# Nanobody substitutions against a bacterial bAvd-like domain-containing protein

The site on this bacterial bAvd-like domain-containing protein posed a mixed chemical problem. Its helices and loops presented several arginines, a lysine, histidines and a glutamate alongside a short nonpolar stretch of isoleucines and proline. A binder had to cover the nonpolar surface without stranding charged or polar groups away from both water and partners.

Target sequence: MCAKVYPHQNFYAKSKQTAHDTPLFRATYKLYLAWYRHCQIIPKKDRFAIGQKTENLLLEIMTLVVAAYHTKDASRKREILFQINLKSESVKILFRLAKDVRAIEQQHYIDYESRLQEIGKMIGGWIRQTQSSSIG

Starting nanobody (VHH): EVQLVESGGGLVQPGRSLTLSCAASGFTFDIAVMGWYRQAPGKQRELVAAIVDSWDRYADSVKGRFTISRDNAKNSIYLQMNSLRPEDTALYYCARADPGSSIWDAGYWGQGTQVTVSS

In silico complex, binder last:
């Protein structure tokens, strides 16, 4: 007895593709893991300020990516994507602060900034996609 | 059983170089958070360098002079110490963080290797 019945779900999914398969989700997931591991050598004061805040924002972005993926209404999807964009900008600020207070080195910051730039391109592309599909 | 065995310490003149080694066993090495601590007489133990995956970190007093590295094939970490100064004189410890923790809360230590910088 391994089957479990859910009132609002179908056992037979049409596709194996999920929000987790999107480039944006994967890039954010990898960035979170890199930051999580890096924090294990960052001083306690910075871990519980910049470190923890950055982790929380990246988790929030991943959650919102899943929500955007499952949202059909273009206007509502754009609202979610704008929230993702704002949170991504906050992460950029936190990486800069981490470098400025010497919690991380310059080469680490350059790597993180490069990853965030790619994430930003994906967010912008997705926003444009929701706009191009609306023809009045 | 976790074991951390340091080697490479010695007496050297100021400006010279030494390489410390730490051979590790008894745990999954490639995912471990590792570091070097030192303790000079009458002083508190301080973190000198740390490494996790490809990320490294150094105390301000040694930045630019010391380099930590890791060799997963040999289950070892190293500390290359260049431009040594008398104030680098200390007992140097290899350390490992407990699983899921940070190097600042290291749970395992070696016996240490003495580095003495004197003219």
């Amino acid at each position: 007895m391994c089957a479990k019945v859910y009132p609002h779900q179908n056992f037979y999914a049409k596709s194996k593709q999920t929000a987790h398969d999107t480039p944006l989700f994967r890039a954010t997931y990898k960035l979170y893991l890199a930051w999580y591991r890096h924090c294990q050598i960052i001083p306690k004061k910075d871990r519980f300020a910049i470190g923890q805040k950055t982790e929380n924002l990246l988790l929030e972005i991943m959650t919102l990516v899943v929500a955007a993926y499952h949202t059909k209404d273009a206007s509502r999807k754009r609202e979610i994507l704008f929230q993702i964009n704002l949170k991504s900008e906050s992460v950029k600020i936190l990486f800069r602060l981490a470098k400025d207070v010497r919690a991380i080195e310059q080469q680490h910051y350059i790597d993180y900034e490069s990853r965030l730039q790619e994430i930003g391109k994906m967010i912008g592309g997705w926003i444009r996609q929701t706009q191009s599909s609306s023809i009045g | 059983e976790v074991q951390l065995v340091e080697s490479g310490g010695g007496l050297v003149q100021p400006g010279r170089s030494l390489t410390l080694s730490c051979a590790a066993s008894g745990f999954t090495f490639d995912i471990a958070v590792m570091g070097w601590y030192r303790q000079a007489p009458g002083k508190q133990r301080e973190l000198v360098a740390a490494i996790v995956d490809s990320w490294d970190r150094y105390a301000d007093s040694v930045k630019g002079r010391f380099t930590i590295s890791r060799d997963n094939a040999k289950n070892s970490i190293y500390l290359q110490m260049n431009s040594l100064r008398p104030e680098d004189t200390a007992l140097y410890y290899c350390a490992r963080a407990d699983p899921g923790s940070s190097i600042w809360d290291a749970g395992y230590w070696g016996q240490g290797t003495q580095v003495t910088v004197s003219s």

All structures and outcomes here were computational predictions, and none came from an experiment. Residues are numbered sequentially along each chain, not by an antibody scheme. Each trial was built on, and compared with, the working design, meaning the best design up to that point.

## Trial 1: Val33Met + Ile103Val

Binder Val33 in CDR1 rested against target Gln40. Binder Ile103 in CDR3 shared a backbone hydrogen bond with that glutamine and touched target Ile41. The variant was far inferior by the score and could not be placed reliably on the target. The longer methionine may have crowded the glutamine, but the trial did not separate the two substitutions.

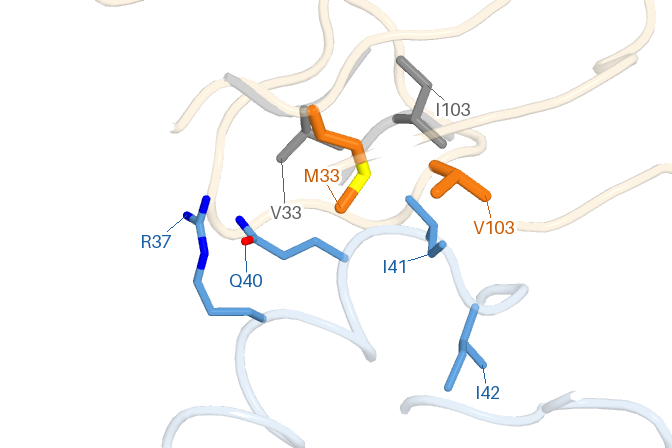
Val33Met + Ile103Val laid onto the earlier design's pose near target Arg37, Gln40, Ile41 and Ile42, with old side chains gray, new ones orange and target residues blue. These views use one predicted model apiece and draw its polar contacts as dashes; the text follows the consensus of the predictions, so the two can differ.

## Trial 2: Ile51Trp + Trp55Asn

In the binder's CDR2, Ile51 only grazed target Ile41, while Trp55 lay against target His38, His108 and Tyr112 and hydrogen-bonded to the backbone of target Ala34. By the score, this pair was far inferior. No dependable binding geometry emerged. Added bulk at 51, loss of the aromatic ring at 55, or both could have been responsible.

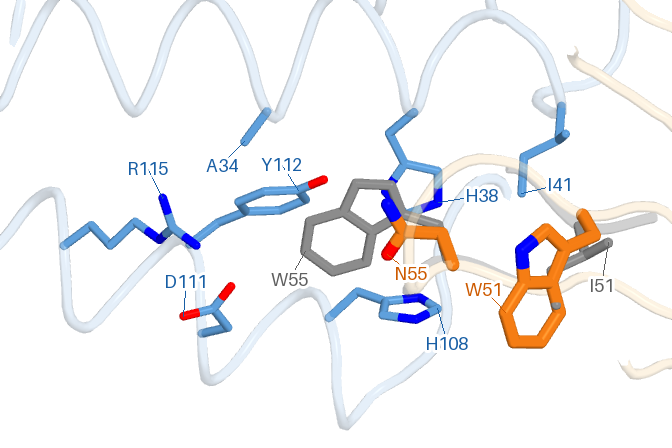
Ile51Trp + Trp55Asn with target residues including Ala34, His38, Ile41, His108 and Tyr112.

## Trial 3: Ile51Phe + Arg57Tyr

Binder Ile51, at the edge of target Ile41, changed together with Arg57. That CDR2 arginine lay along target Ile41 and Pro43 and hydrogen-bonded to the backbones of target Arg102 and Ala103. The result was far inferior by the score, and its placement was uncertain. Tyrosine may have lacked arginine's flexible reach, although the phenylalanine could equally have distorted the loop.

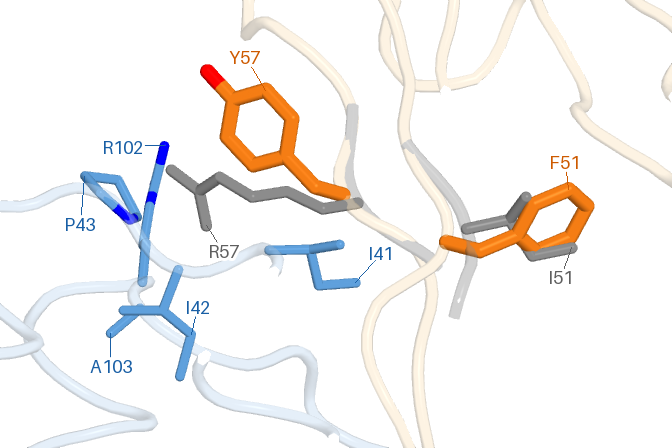
Ile51Phe + Arg57Tyr laid onto the earlier design's pose near target Ile41, Ile42, Pro43, Arg102 and Ala103.

## Trial 4: Val33Phe + Asp53Ser

Binder Val33 touched target Gln40, and binder Asp53 in CDR2 formed a salt bridge with target Arg37. Replacing both gave a design far inferior by the score, with no trustworthy model of the complex. Crowding by the ring and loss of the charge pair were both plausible causes.

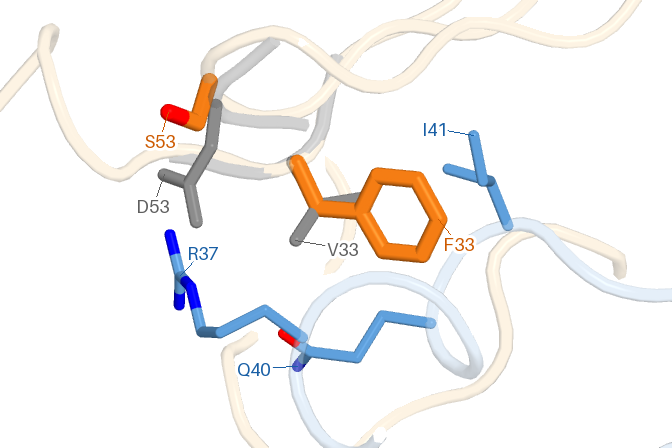
Val33Phe + Asp53Ser laid onto the earlier design's pose near target Arg37, Gln40 and Ile41.

## Trial 5: Trp104Asp

Binder Trp104 in CDR3 covered target Ile42 and Pro43 and hydrogen-bonded to the backbone of that isoleucine. The aspartate variant was far superior by the score and became the working design.

Binder Asp104 hydrogen-bonded to the backbone of target Lys44. CDR2 contacts shifted too, with binder Asp56 gaining a hydrogen bond to target His108. Binder Arg57 traded its bonds to target Arg102 and Ala103 for one to the backbone of target Ile41, and now touched target Ile42. A small acid probably suited the target's basic Lys44 and Arg47 neighborhood, and removing the indole may have let the loops settle.

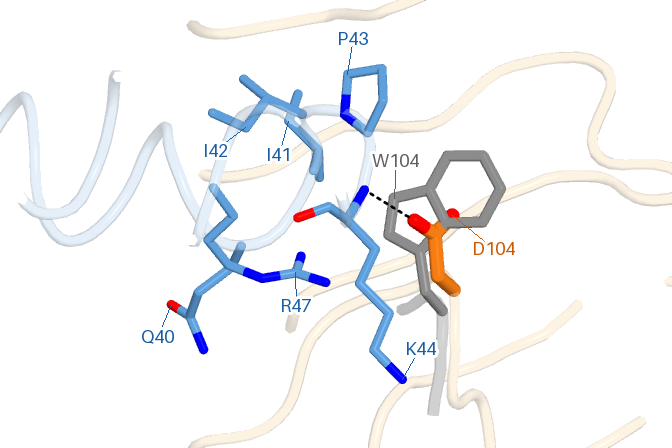
Trp104Asp with target residues including Ile42, Pro43, Lys44 and Arg47.

## Trial 6: Ala32Glu

Binder Ala32 in CDR1 made only marginal contact with target Arg37. Glutamate proved inferior by the score. It found no stable partner on the target, and the hydrogen bond from binder Asp56 to target His108 disappeared. The contacts did not explain that distant loss, but merely adding an acid near an arginine was apparently not enough.

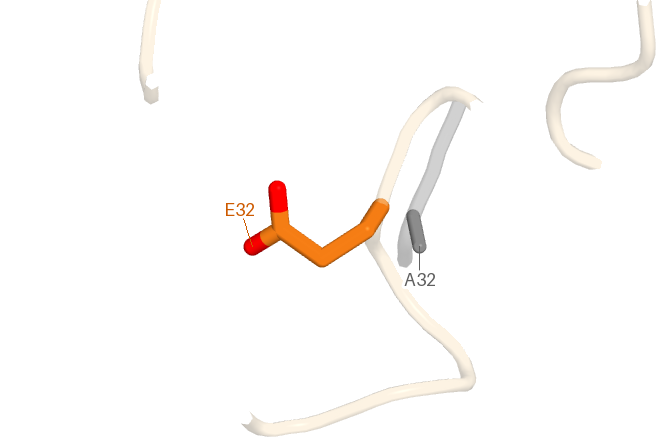
Ala32Glu, with no target residue close enough to be drawn.

## Trial 7: Val52Tyr

Binder Val52 in CDR2 sat against target Arg37 and Ile41. With tyrosine there, the design was far inferior by the score and had no reliable docked position. The space between those target side chains was probably too tight for a phenol ring.

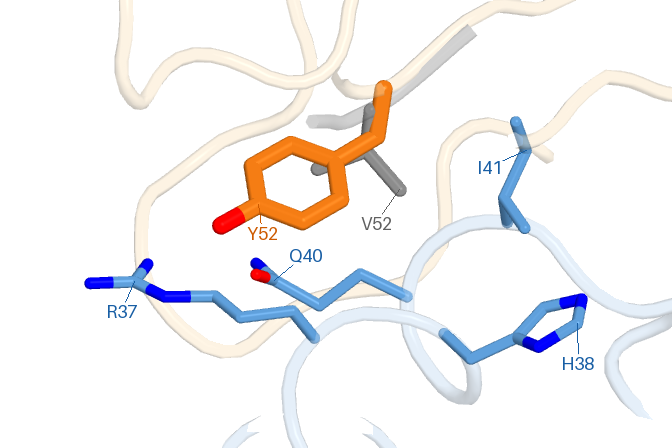
Val52Tyr with target Arg37, His38, Gln40 and Ile41.

## Trial 8: Asp53Leu

Binder Asp53 both leaned on target Arg37 and paired with its charge. This substitution was far inferior by the score. Leucine still touched the arginine but could not form the salt bridge. Because the two side chains have a similar branched shape, the missing negative charge was the likely cause.

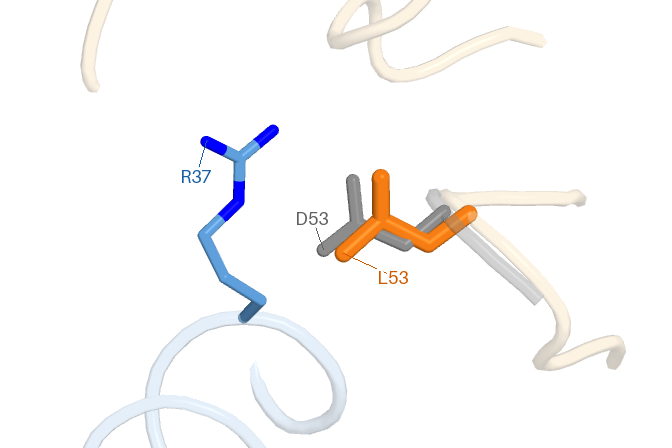
Asp53Leu beside target Arg37.

## Trial 9: Ile103Trp

Binder Ile103 met target Ile41 with its side chain and was hydrogen-bonded to target Gln40, backbone to backbone. By the score, tryptophan was far inferior. The complex could not be modelled with confidence. The bulky indole may have kept CDR3 from approaching closely enough to make the backbone bond.

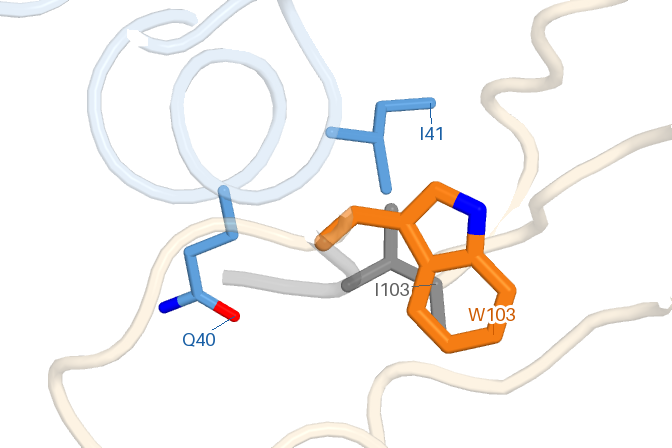
Ile103Trp with target Gln40 and Ile41.

## Trial 10: Ser102Thr

Binder Ser102 in CDR3 touched target Gln40 and hydrogen-bonded to its backbone and to target Arg47. Threonine was about level by the score and was not adopted. It kept the arginine hydrogen bond and nestled against both residues, but lost the bond to the glutamine's backbone. The gain and loss may have cancelled.

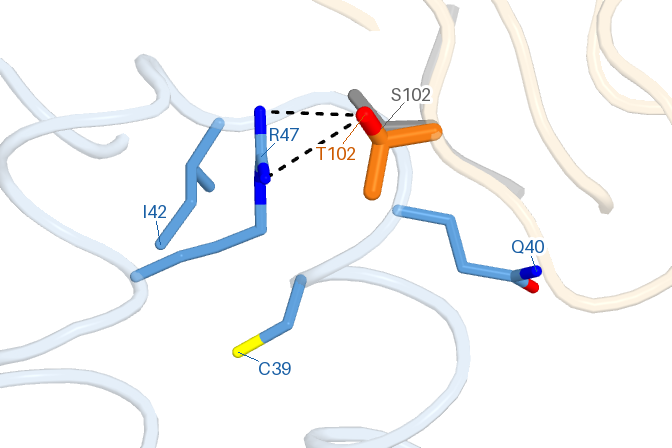
Ser102Thr with target Cys39, Gln40, Ile42 and Arg47.

## Trial 11: Ile31Asp + Ser102Tyr

Binder Ile31 in CDR1 hydrogen-bonded through its backbone to target Arg37, while binder Ser102 bonded to target Gln40 and Arg47. The pair was superior by the score, and both substitutions entered the working design.

Binder Asp31 kept the same backbone bond. Binder Tyr102 gave up the serine's hydrogen bonds and spread across target Cys39, Gln40 and Arg47, and binder Asp105 gained a salt bridge to that arginine. The ring's broader contact was a plausible reason, though this trial alone could not divide the credit.

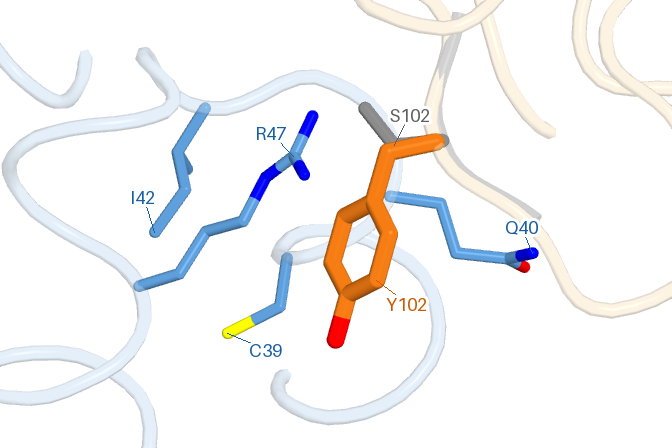
Ser102Tyr with target Cys39, Gln40, Ile42 and Arg47.

## Trial 12: Tyr102Ser

Binder Tyr102, lying over target Cys39, Gln40 and Arg47, reverted to serine while binder Asp31 stayed. The reversion was inferior by the score. Serine regained its bond to the backbone of target Gln40, but the salt bridges from binder Asp105 to target Arg47 and from binder Asp60 to target Arg102 were lost. Binder Trp55 also left target Tyr112. This isolated a benefit of the tyrosine, which perhaps steadied the wider interface.

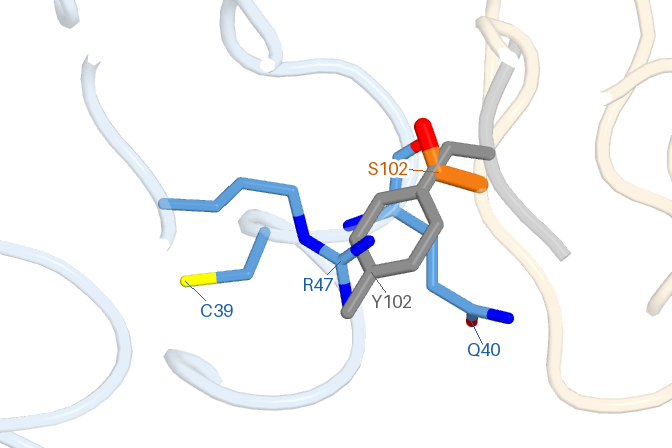
Tyr102Ser with target Cys39, Gln40 and Arg47.

## Trial 13: Val52Ile + Asp56Ala

Binder Val52 contacted target Arg37 and Ile41, and binder Asp56 hydrogen-bonded to target His108 through both backbone and side chain. Together the substitutions were inferior by the score.

The isoleucine additionally reached target Gln40, while the alanine kept only the backbone bond. Target Arg47 lost its salt bridge with binder Asp105 and lay near the like charge of binder Arg57, and binder Trp55 lost contact with target Arg37. Either the extra bulk or the missing carboxylate could have shifted the fit.

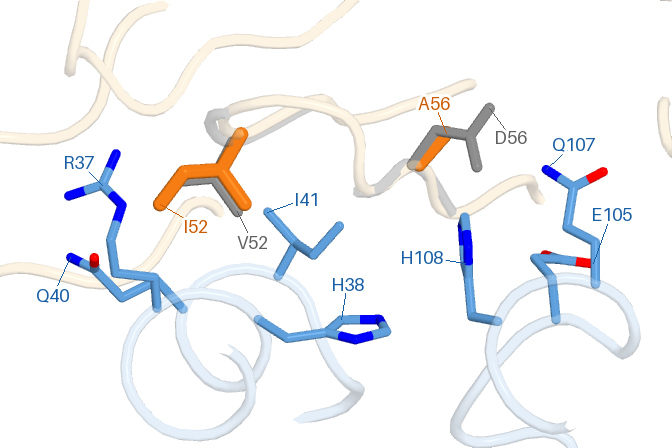
Val52Ile + Asp56Ala with target residues including Arg37, Gln40, Ile41 and His108.

## Trial 14: Trp55Tyr

Binder Trp55 touched target Ala34, Arg37, His38, His108 and Tyr112, and hydrogen-bonded to the alanine's backbone. Tyrosine was superior by the score and was carried forward. It rested on target Ala34, His38 and His108, without the hydrogen bond. These reduced contacts did not explain the gain, though the smaller ring may have fitted more easily beside the histidines.

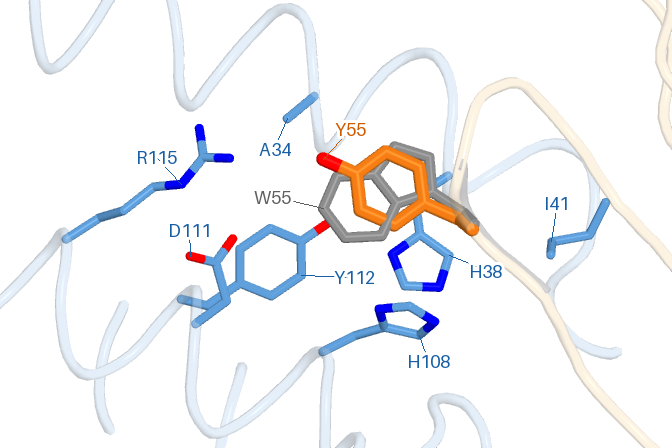
Trp55Tyr with target residues including Ala34, His38, His108 and Tyr112.

## Trial 15: Ser54Asp

Binder Ser54 in CDR2 just brushed target His108. The score was essentially unchanged with aspartate, so serine stayed. The new side chain remained equally peripheral, which suggested that its charge had little to act on.

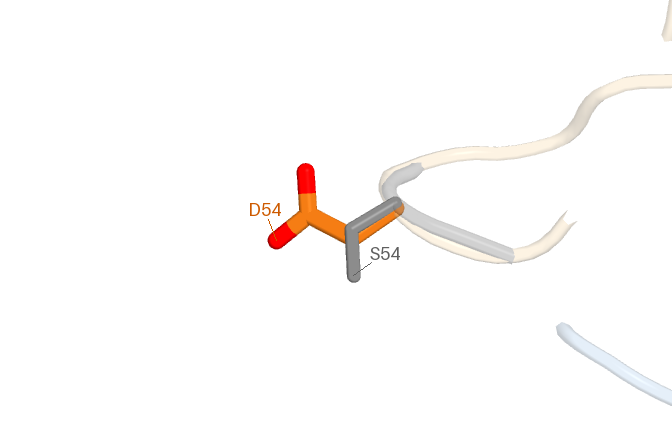
Ser54Asp, with no target residue near enough to be drawn.

## Trial 16: Ser54Lys + Ile103Val

Binder Ser54 lay at the fringe of target His108, and binder Ile103 engaged target Gln40 and Ile41. The variant was comparable by the score and was not kept. Valine preserved the isoleucine's contacts, while lysine sat near the like charge of target Arg115. Binder Asp104 lost its hydrogen bond to target Lys44, and binder Asp105 its salt bridge to target Arg47.

The contacts did not explain why this cost so little. Valine's apparent tolerance here cast suspicion on Val33Met in trial 1, although the backgrounds differed.

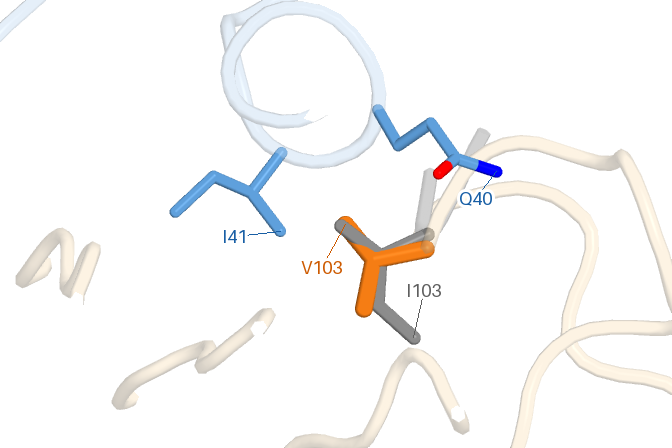
Ile103Val with target Gln40 and Ile41.

## Trial 17: Val33Glu

Binder Val33 offered a compact nonpolar surface to target Gln40. Glutamate made the design far inferior by the score. It still touched the glutamine and even hydrogen-bonded to it, but the backbone of binder Ser101 lost its own bond to that residue. The links from binder Asp104 to target Lys44 and from binder Asp105 to target Arg47 also vanished. The longer, charged side chain may have competed for the glutamine and displaced CDR3.

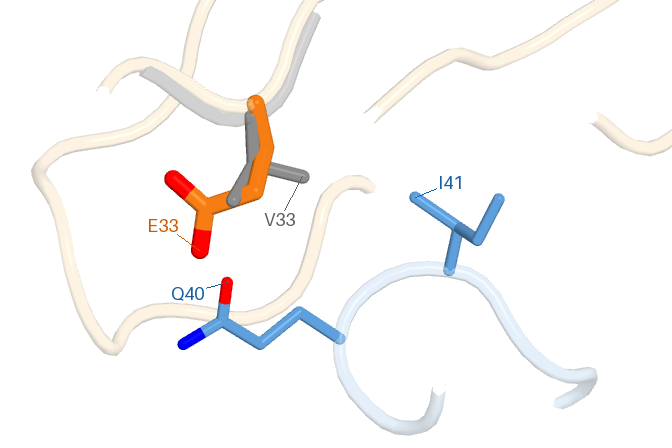
Val33Glu with target Gln40 and Ile41.

## Trial 18: Val52Gly

This substitution removed the binder side chain that lay against target Arg37 and Ile41. By the score, it was far inferior. Glycine hardly reached target Ile41. Binder Tyr55 picked up contact with that isoleucine, and binder Asp104 with target Lys44. However, binder Asp31 lost its backbone bond to target Arg37, and binder Tyr58 no longer rested on target Glu105. A gap or a looser loop probably unsettled the interface.

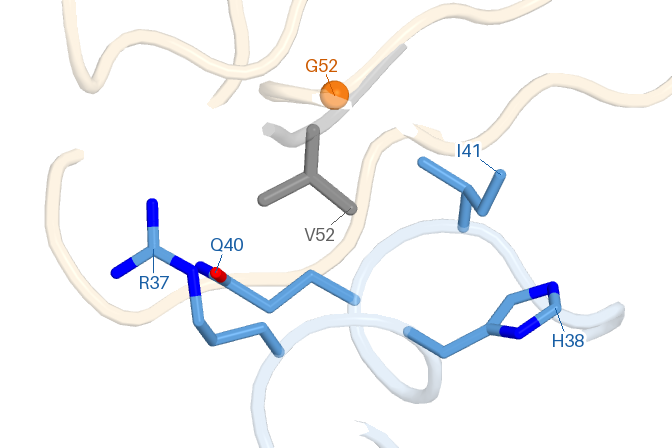
Val52Gly with target Arg37, His38, Gln40 and Ile41.

## Ile31Asp + Trp55Tyr + Ser102Tyr + Trp104Asp

The best design overall was the working design from trial 14. It was far superior to the start by the score, and its interface was predicted with confidence.

Final sequence: EVQLVESGGGLVQPGRSLTLSCAASGFTFDDAVMGWYRQAPGKQRELVAAIVDSYDRYADSVKGRFTISRDNAKNSIYLQMNSLRPEDTALYYCARADPGSYIDDAGYWGQGTQVTVSS

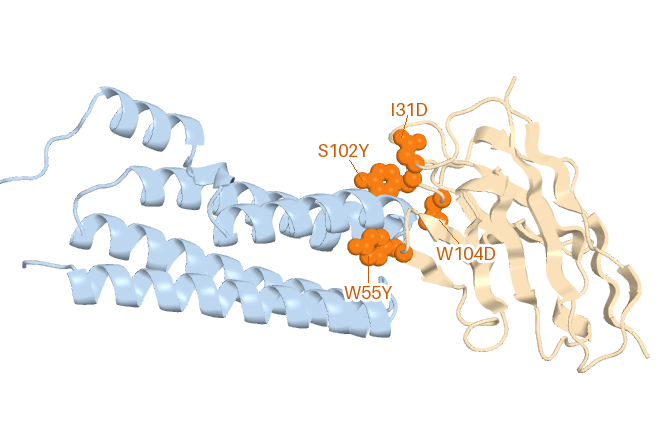
The whole final complex, with the target pale blue, the binder pale orange and side chains that differ from the start as orange spheres.

## What this target wanted from a binder

The predictions favored compact nonpolar side chains around target Gln40 and Ile41. On the binder, this meant valine at 33, valine at 52, and isoleucine or possibly valine at 103, beside the unvaried Ala50. Backbone hydrogen bonds from binder positions 101 and 103 tied CDR3 to the glutamine. Flanking this center, tyrosine was favored at binder position 55, against target His38 and His108, and at binder position 102, across target Cys39, Gln40 and Arg47.

Acids were favored where they had a definite partner, most clearly binder Asp53 with target Arg37 and binder Asp104 with the backbone of target Lys44. In the final model, binder Asp56 also paired with target His108, binder Asp60 with target Arg102, and binder Asp105 with target Lys44 and Arg47, but none of these was tested alone. The value of binder Asp31 remained unresolved, and binder position 54 appeared to accept either charge.

The predictions argued against large rings at binder positions 52, 103 and 104, glycine at 52, glutamate at 32 or 33, and loss of the acid at 53. Bulkier residues at 33 or 51, asparagine at 55, alanine at 56 and tyrosine at 57 were also suspect, though each appeared only in a paired substitution.